Designing a minibinder for a polyketide cyclase/dehydrase

The target is a polyketide cyclase/dehydrase from Dermatophilaceae.

Target sequence: MAEFSVARSVHIEAPPSRVHDLIDDLRHWEHWSPWNDLDPDMRHHYTGPERGVGARHTWTGNKTAGEGSMEITASSRSEVDLQLVFVRPFPARQRARFDIVPAGGGTDVTWTMTGRQNLVGKLFFVVMRMDKRLGGDFEKGLARLKTLAQS

Starting binder: DDDDEEEEKVIAALKKLIAILREYMEKNGEAGVFPAIYLYFDFASDPDIDDKEMLKALKLMIEFLKKNQ

Backbone model:
């Protein structure tokens, strides 16, 4: 059984702690997440701690944005891990990780999403160019994160 | 035989799903990318799914997309 991986990176001219805070506080995602564009009337619910492990965001959106949640499962100065649970339109579970590395007076951030992949899923991934599509969303979000962090 | 028949049905359903999804995304542009991601996650989440279960999942996805176009 194969495992897929989609990762994109950006260099941000801001301290790692600033970048970490914008990822580790799920309310800030409303200002940089690429998926905000899917439903301007999306409903957001935040539970648990304001930031760090256990912080949880539940969204309820239109047909395109769907419904699901994400929860921070690990948080350190160099890493934020999340579990994503999609409910609507179809159930799915995925993991996301941000790697936050000091670099030349700023920060290198890598956004990685991984999951397991059966043979049909692999064919779908290739035919639908999912690395480009999902990676494109990551690039959009990271560009927004960069702008926000440097402001 | 039965194994070949089930595999053929899965392949046919996958082709149909891909065509319908491309049409959906053509109508919805960038906003339509997220359903493709959801469908991918559903396919990829069960490494042990057999052909009968896969066929059922593909048919449900096709029906969902037809209803929401």
């Amino acid at each position: 059984m194969a495992e897929f991986s989609v990762a994109r990176s950006v260099h941000i001219e801001a301290p790692p702690s600033r970048v970490h805070d914008l990822i580790d506080d799920l309310r800030h995602w409303e200002h940089w997440s690429p998926w905000n564009d899917l439903d301007p009337d999306m409903r957001h619910h935040y539970t648990g701690p304001e930031r760090g492990v256990g912080a949880r965001h539940t969204w309820t959106g239109n047909k395109t944005a769907g419904e699901g949640s994400m929860e921070i499962t690990a948080s350190s100065r160099s890493e934020v891990d999340l579990q994503l649970v999609f409910v609507r339109p179809f159930p799915a579970r995925q993991r996301a990780r941000f790697d936050i590395v000091p670099a030349g007076g700023g920060t290198d951030v890598t956004w990685t999403m991984t999951g397991r992949q059966n043979l049909v899923g692999k064919l779908f991934f290739v035919v639908m160019r999912m690395d480009k599509r999902l990676g494109g969303d990551f690039e959009k979000g990271l560009a927004r994160l960069k702008t926000l962090a440097q402001s | 035989d039965d194994d070949d028949e089930e595999e053929e049905k899965v392949i046919a359903a996958l082709k149909k799903l891909i065509a319908i999804l491309r049409e959906y995304m053509e109508k919805n542009g960038e906003a339509g990318v997220f359903p493709a991601i959801y469908l991918y996650f559903d396919f990829a989440s069960d490494p042990d799914i057999d052909d009968k279960e896969m066929l059922k999942a593909l048919k449900l996805m096709i029906e969902f997309l037809k209803k929401n176009q």

All structures and outcomes here are computed predictions, not measurements.

Q: The binder's E30 forms a salt bridge with target K140, while its F43 rests against target V120 and F124 and hydrogen-bonds through its backbone to N118. Would it bind better or worse after E30Q and F43S, both in helix 2?

A: Far worse, by prediction, with no reliable pose. Losing a charge pair or a hydrophobic side chain could each be responsible.

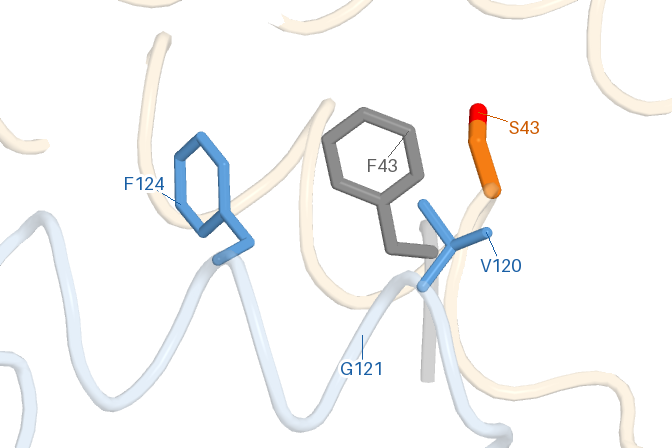
F43S, overlaid on the earlier pose, near target V120, G121 and F124, with the old side chain gray, the new one orange and the target blue. Here and below, any dashes link polar atoms that lie close in one sampled model; a bond that most other predictions lack is treated as absent in the text.

Q: M61, in binder helix 3, touches target F90. Would M61L outcompete the current lead, still the starting design?

A: No, it is predicted to lose, and its placement is uncertain. Branched leucine may fit against the ring less easily than flexible methionine.

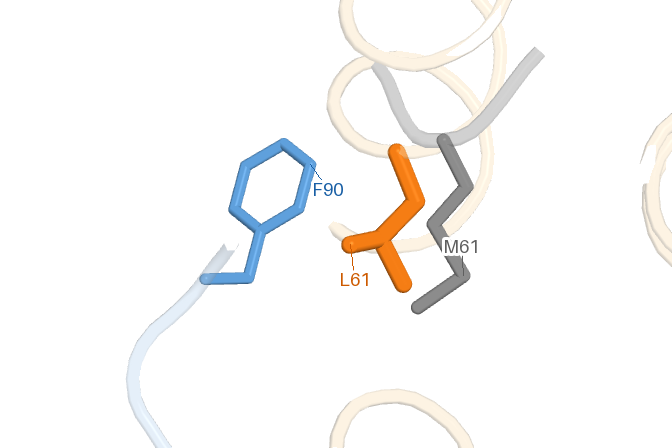
M61L beside target F90.

Q: L21, in binder helix 1, lies against target F124. Does L21Q improve binding?

A: No, predicted binding falls sharply, and no dependable pose emerges. A polar amide is probably a poor partner for this hydrophobic surface.

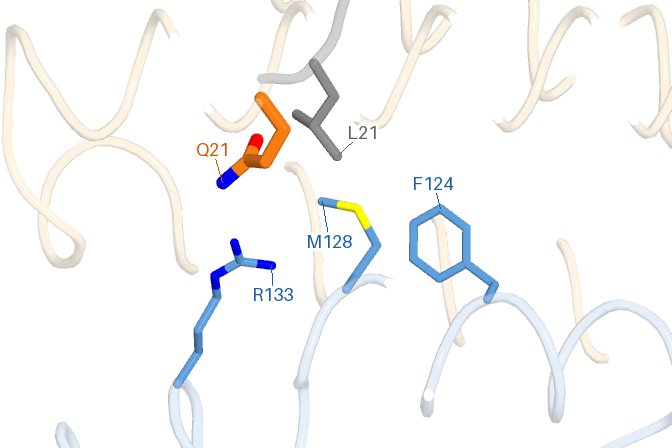
L21Q near target F124, M128 and R133.

Q: L39, in binder helix 2, contacts target F90. Is L39R affinity-enhancing, affinity-reducing or affinity-neutral?

A: Affinity-reducing, in the prediction. The pose is uncertain, but a charged group plausibly disrupts a contact suited to nonpolar leucine.

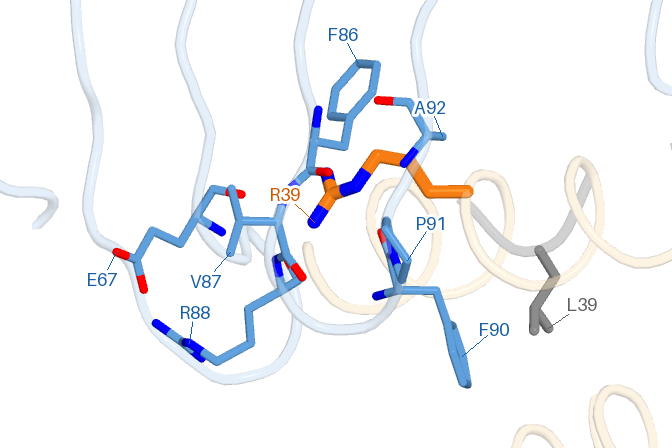
L39R, overlaid on the earlier pose, near target F86, R88, F90 and P91.

Q: In binder helix 2, F43 meets target V120, F124 and N118, and A44 touches target Q117. Would F43I with A44N count as affinity maturation?

A: Yes, the predicted gain is large, and this design becomes the current lead. I43 keeps the hydrophobic contacts and the backbone hydrogen bond. N44 still touches Q117 and adds a hydrogen bond to the backbone of target N118. That bond may help, as may the fit of isoleucine, but neither mutation can be credited alone.

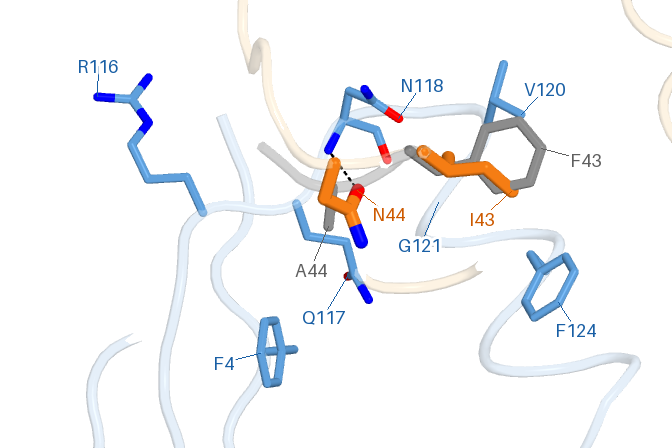
F43I and A44N near target Q117, N118, V120 and F124.

Q: Y38, in binder helix 2, sits against target F86 and P89. Would binding be better or worse after Y38N?

A: Better, by prediction, so Y38N joins the current lead. N38 touches target P89 and F90 and hydrogen-bonds to the F90 backbone. Binder F34 trades target T64 for A65 and F86, binder P35 picks up T64, and binder D46 loses its backbone bond to N118. The shorter side chain seems to secure the target loop while making room for F34.

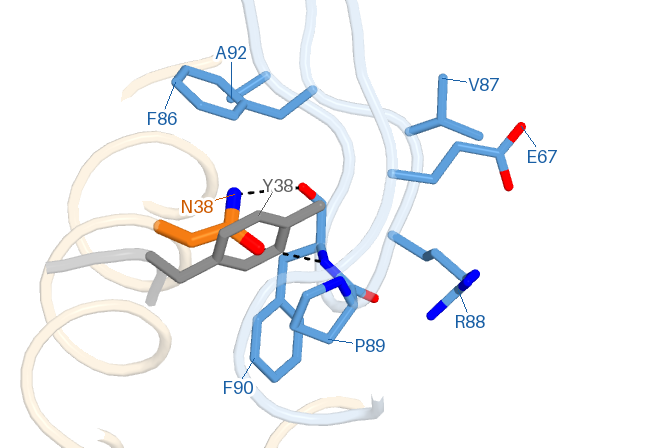
Y38N near target F86, P89 and F90.

Q: Binder N44 touches target R116 and Q117 and hydrogen-bonds to the N118 backbone. Would N44Y outcompete the current lead?

A: No, it is expected to lose by a wide margin. Y44 bonds to N118 through its own backbone but leaves R116 and Q117. Binder Y40 loses its hydrogen bond to Q117, and binder F34 and P35 lose target A65 and T64, respectively. The bulky ring probably cannot reproduce the small amide's fit.

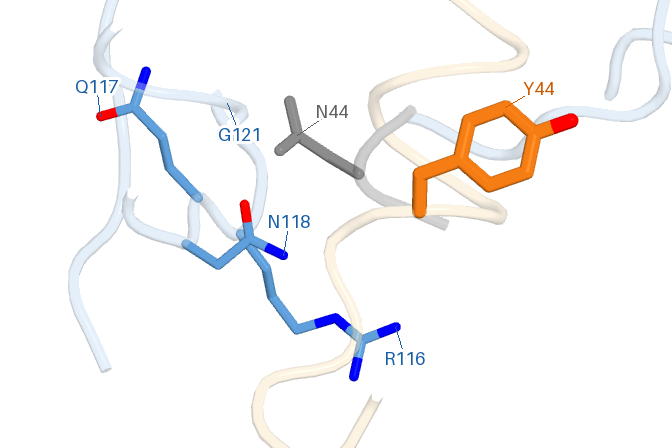
N44Y near target R116, Q117 and N118.

Q: F41, in binder helix 2, reaches target F4, F86, Q94 and M113 on the strands. Does F41M improve binding?

A: No, modelled binding weakens. M41 retains only F4 and Q94, while binder F34 loses target A65 and binder D42 loses P91. Methionine may occupy this space without matching the ring's shape.

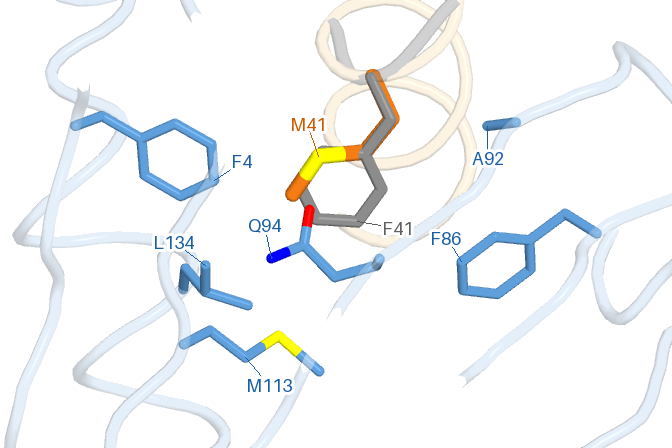
F41M among target F4, F86, Q94 and M113.

Q: A31, in binder helix 2, only grazes target L38 and T64. How would you categorise the effect of A31S on affinity?

A: Neutral, as predicted, so the current lead stays. S31 brushes the same residues, and a small hydroxyl seems to matter little here.

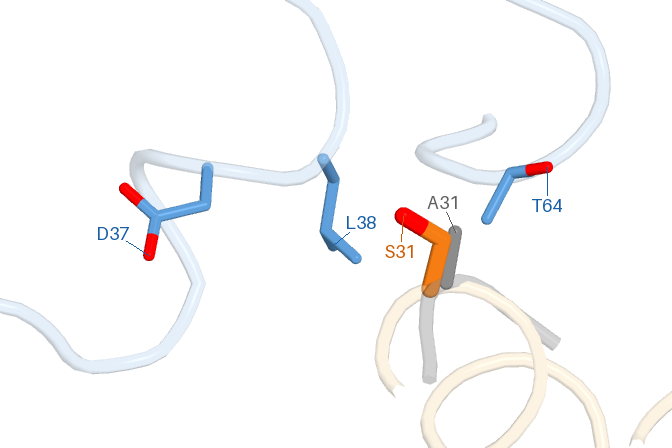
A31S near target D37, L38 and T64.

Q: I18, in binder helix 1, nestles against target F124, V127 and M128. Would I18K mature affinity?

A: No, predicted affinity erodes badly. K18 keeps only M128 and lies near the like charge of target R129. Contacts shift along the helix: binder I11, L14 and L17 find new partners, but L14 loses target V120, L21 loses F124, and R22 loses its bond to the V127 backbone. Repulsion and lost hydrophobic contact probably both contribute.

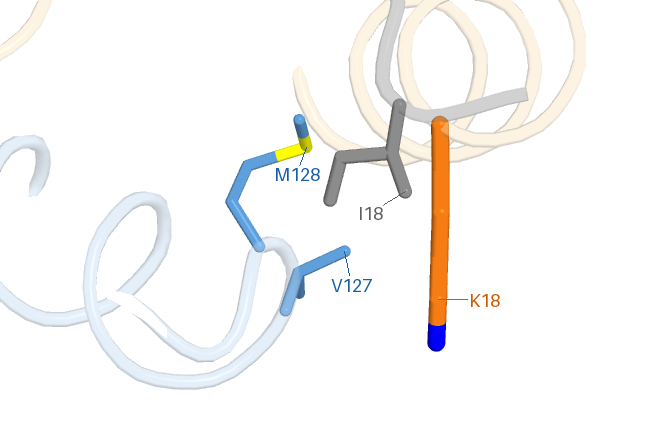
I18K near target V127 and M128, with the old binder overlaid on the new pose.

Q: Y24, in binder helix 1, lightly brushes target T64, and binder L39 now contacts target F90 and F124. Would binding be better or worse after Y24F and L39A?

A: Much worse, the prediction suggests, with no trustworthy pose. Alanine is probably too short to reach both rings, though the loss of tyrosine's hydroxyl could also matter.

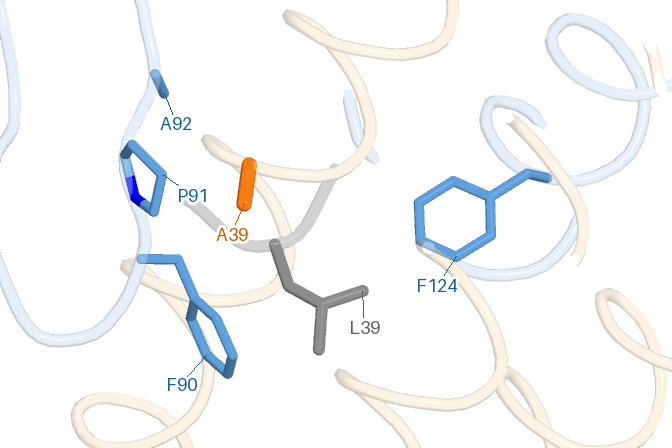
L39A near target F90, P91 and F124.

Q: Binder A31 sits just within reach of target L38 and T64. Would A31L outcompete the current lead?

A: No, it is predicted to fall far behind and cannot be placed reliably. Since serine is tolerated, the likely problem is size. A light contact does not guarantee spare room.

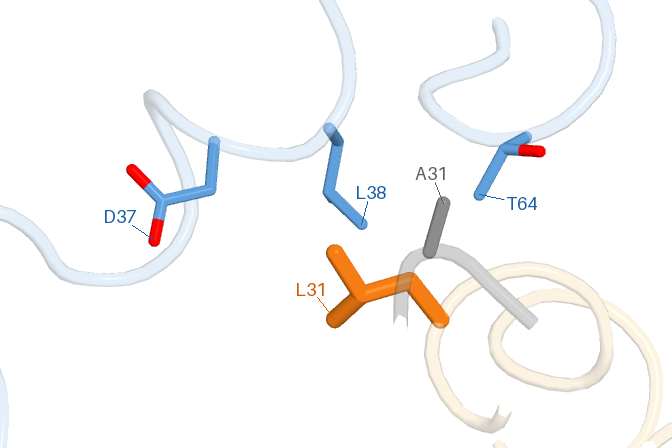
A31L near target D37, L38 and T64.

Q: Binder L39 spans target F90 and F124. Does L39H improve binding?

A: No, predicted binding drops steeply, leaving the pose unresolved. Together with the arginine result, this suggests that the position prefers a nonpolar side chain.

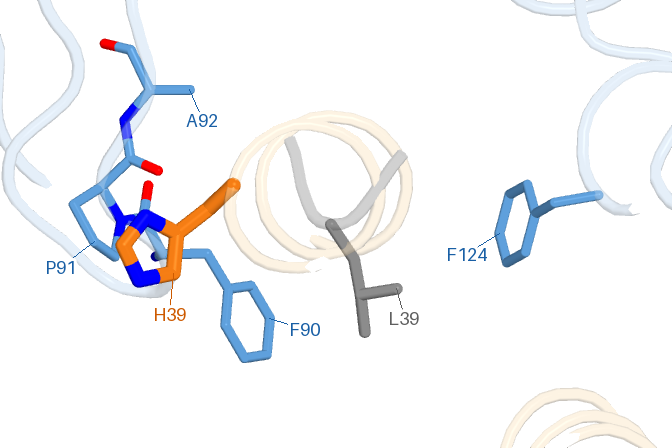
L39H, overlaid on the earlier pose, near target F90, P91 and F124.

Q: Binder N44 lies along target R116 and Q117, bonded to the N118 backbone. Is N44L affinity-enhancing, affinity-reducing or affinity-neutral?

A: Strongly affinity-reducing, by prediction, and without a clear pose. Leucine is close to asparagine in size, but its side chain cannot hydrogen-bond, so the amide itself appears to matter.

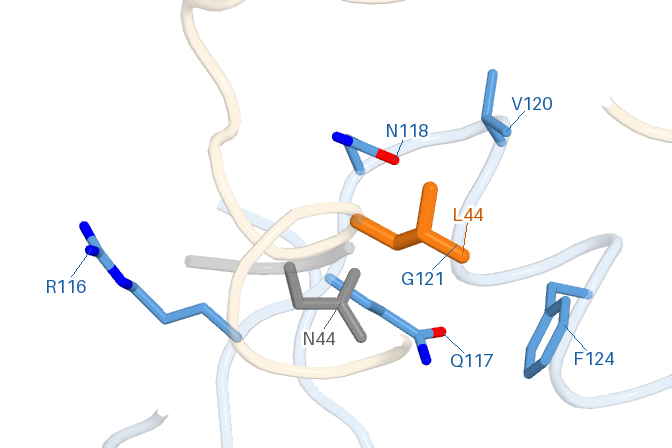
N44L near target R116, Q117 and N118.

Q: Binder F41 contacts target F4, F86, Q94 and M113. Would F41A count as affinity maturation?

A: No, predicted affinity stays about flat, and the current lead is kept. A41 touches only F86. Binder V33, F34 and A36 gain target D137, W59 and M130, respectively, while binder I37 and Y40 lose M130 and R22 loses M128. This resettling may compensate, but the contacts do not really explain why alanine fares better than methionine.

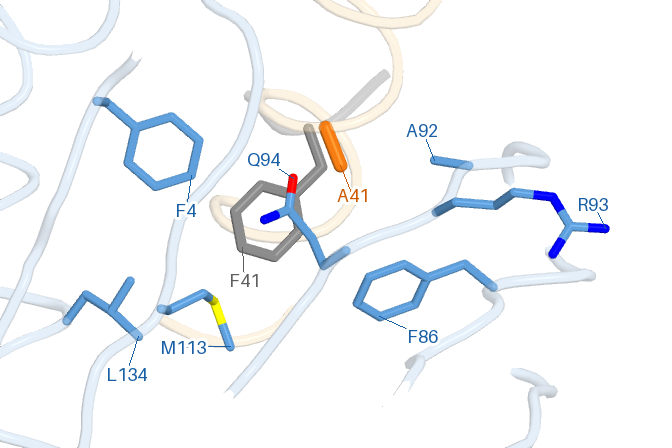
F41A among target F4, F86, Q94 and M113.

Q: With binder F41 still against target F4, F86, Q94 and M113, would binding be better or worse after F41R?

A: Far worse, in the prediction. R41 touches target F86 and A92, and binder F34 gives up target W35, A65 and F86 for T64. Because alanine is tolerated, losing the ring is unlikely to be the whole cause. A long, charged side chain probably suits this largely nonpolar site poorly.

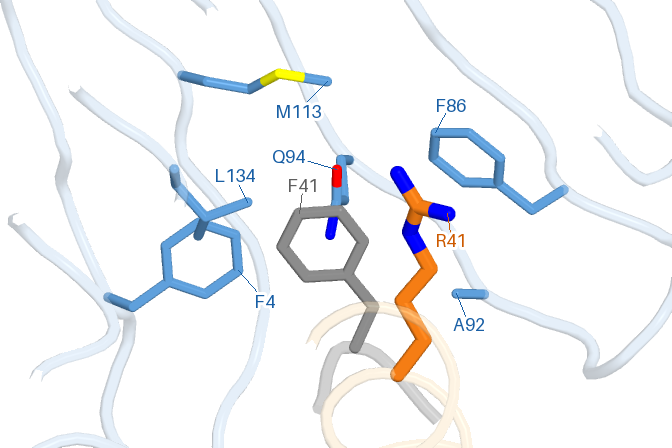
F41R near target F4, F86, A92 and M113.

Q: A36, in binder helix 2, makes only glancing contact with target F124 and M130. Would A36G outcompete the current lead?

A: No, it is expected to lose heavily. G36 has no consistent target contact, and binder F34 loses target A65. These small changes hardly explain the drop; glycine may instead loosen the helix that carries much of the interface.

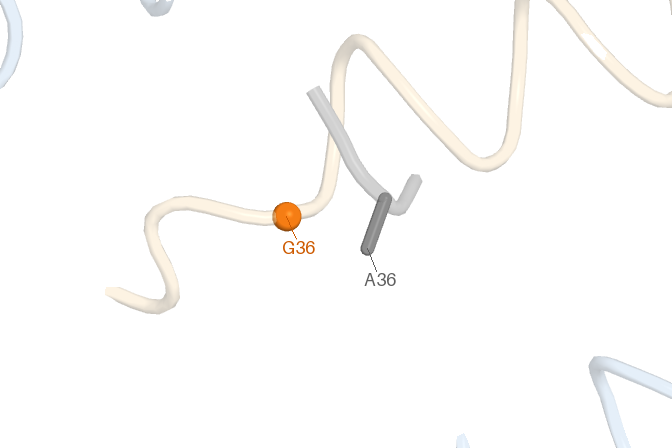
A36G, with no target residue close enough to be drawn.

Q: D42, in binder helix 2, rests against target F90 and P91. Does D42A improve binding?

A: Yes, predicted binding goes up, and this design becomes the current lead. A42 touches only F90, and binder I37 loses target M130. With no contact gained, the benefit may come from removing a charge beside a nonpolar loop, or from alanine's preference for helices.

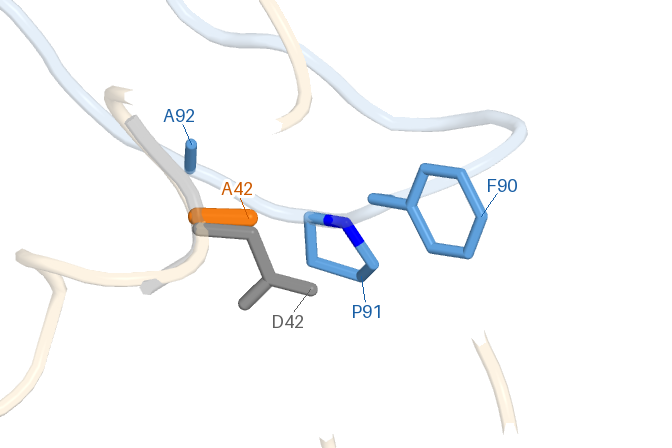
D42A near target F90, P91 and A92.

The best design overall carries Y38N, D42A, F43I and A44N. It is predicted to bind far better than the starting binder, and its interface is modelled with confidence.

Final binder: DDDDEEEEKVIAALKKLIAILREYMEKNGEAGVFPAINLYFAINSDPDIDDKEMLKALKLMIEFLKKNQ

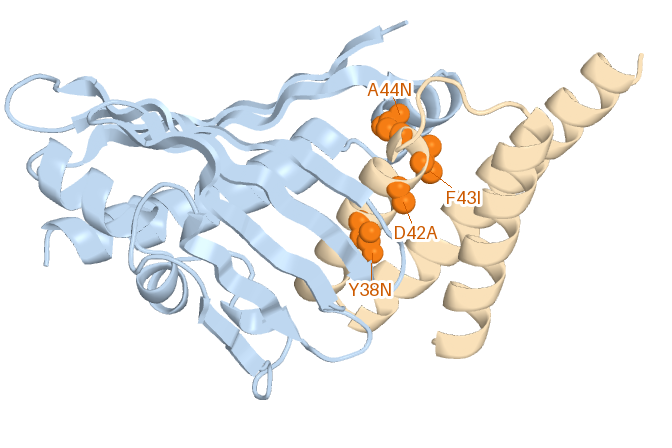
The final complex, with the target pale blue, the binder pale orange and the side chains that differ from the start as orange spheres.

For this target, the predictions favor a mostly hydrophobic binder surface with well-placed amides. Binder I18 and L21 should stay nonpolar against the target helix bearing F124 and M128, which binder L14 and I43 also contact. Around target F90, the preferred binder residues are leucine at 39, alanine at 42 and methionine at 61. Asparagines at binder positions 38 and 44 supply hydrogen bonds to the target backbone at F90 and N118.

Binder F34, Y40 and the E30 salt bridge to target K140 also contribute contacts, though none is tested alone. Binder position 31 is best kept small, and 41 accepts phenylalanine or alanine but fares worse with methionine. The predictions argue against positive charge at binder positions 18, 39 and 41, polar replacements at 21 and 39, leucine or tyrosine at 44, and glycine at 36.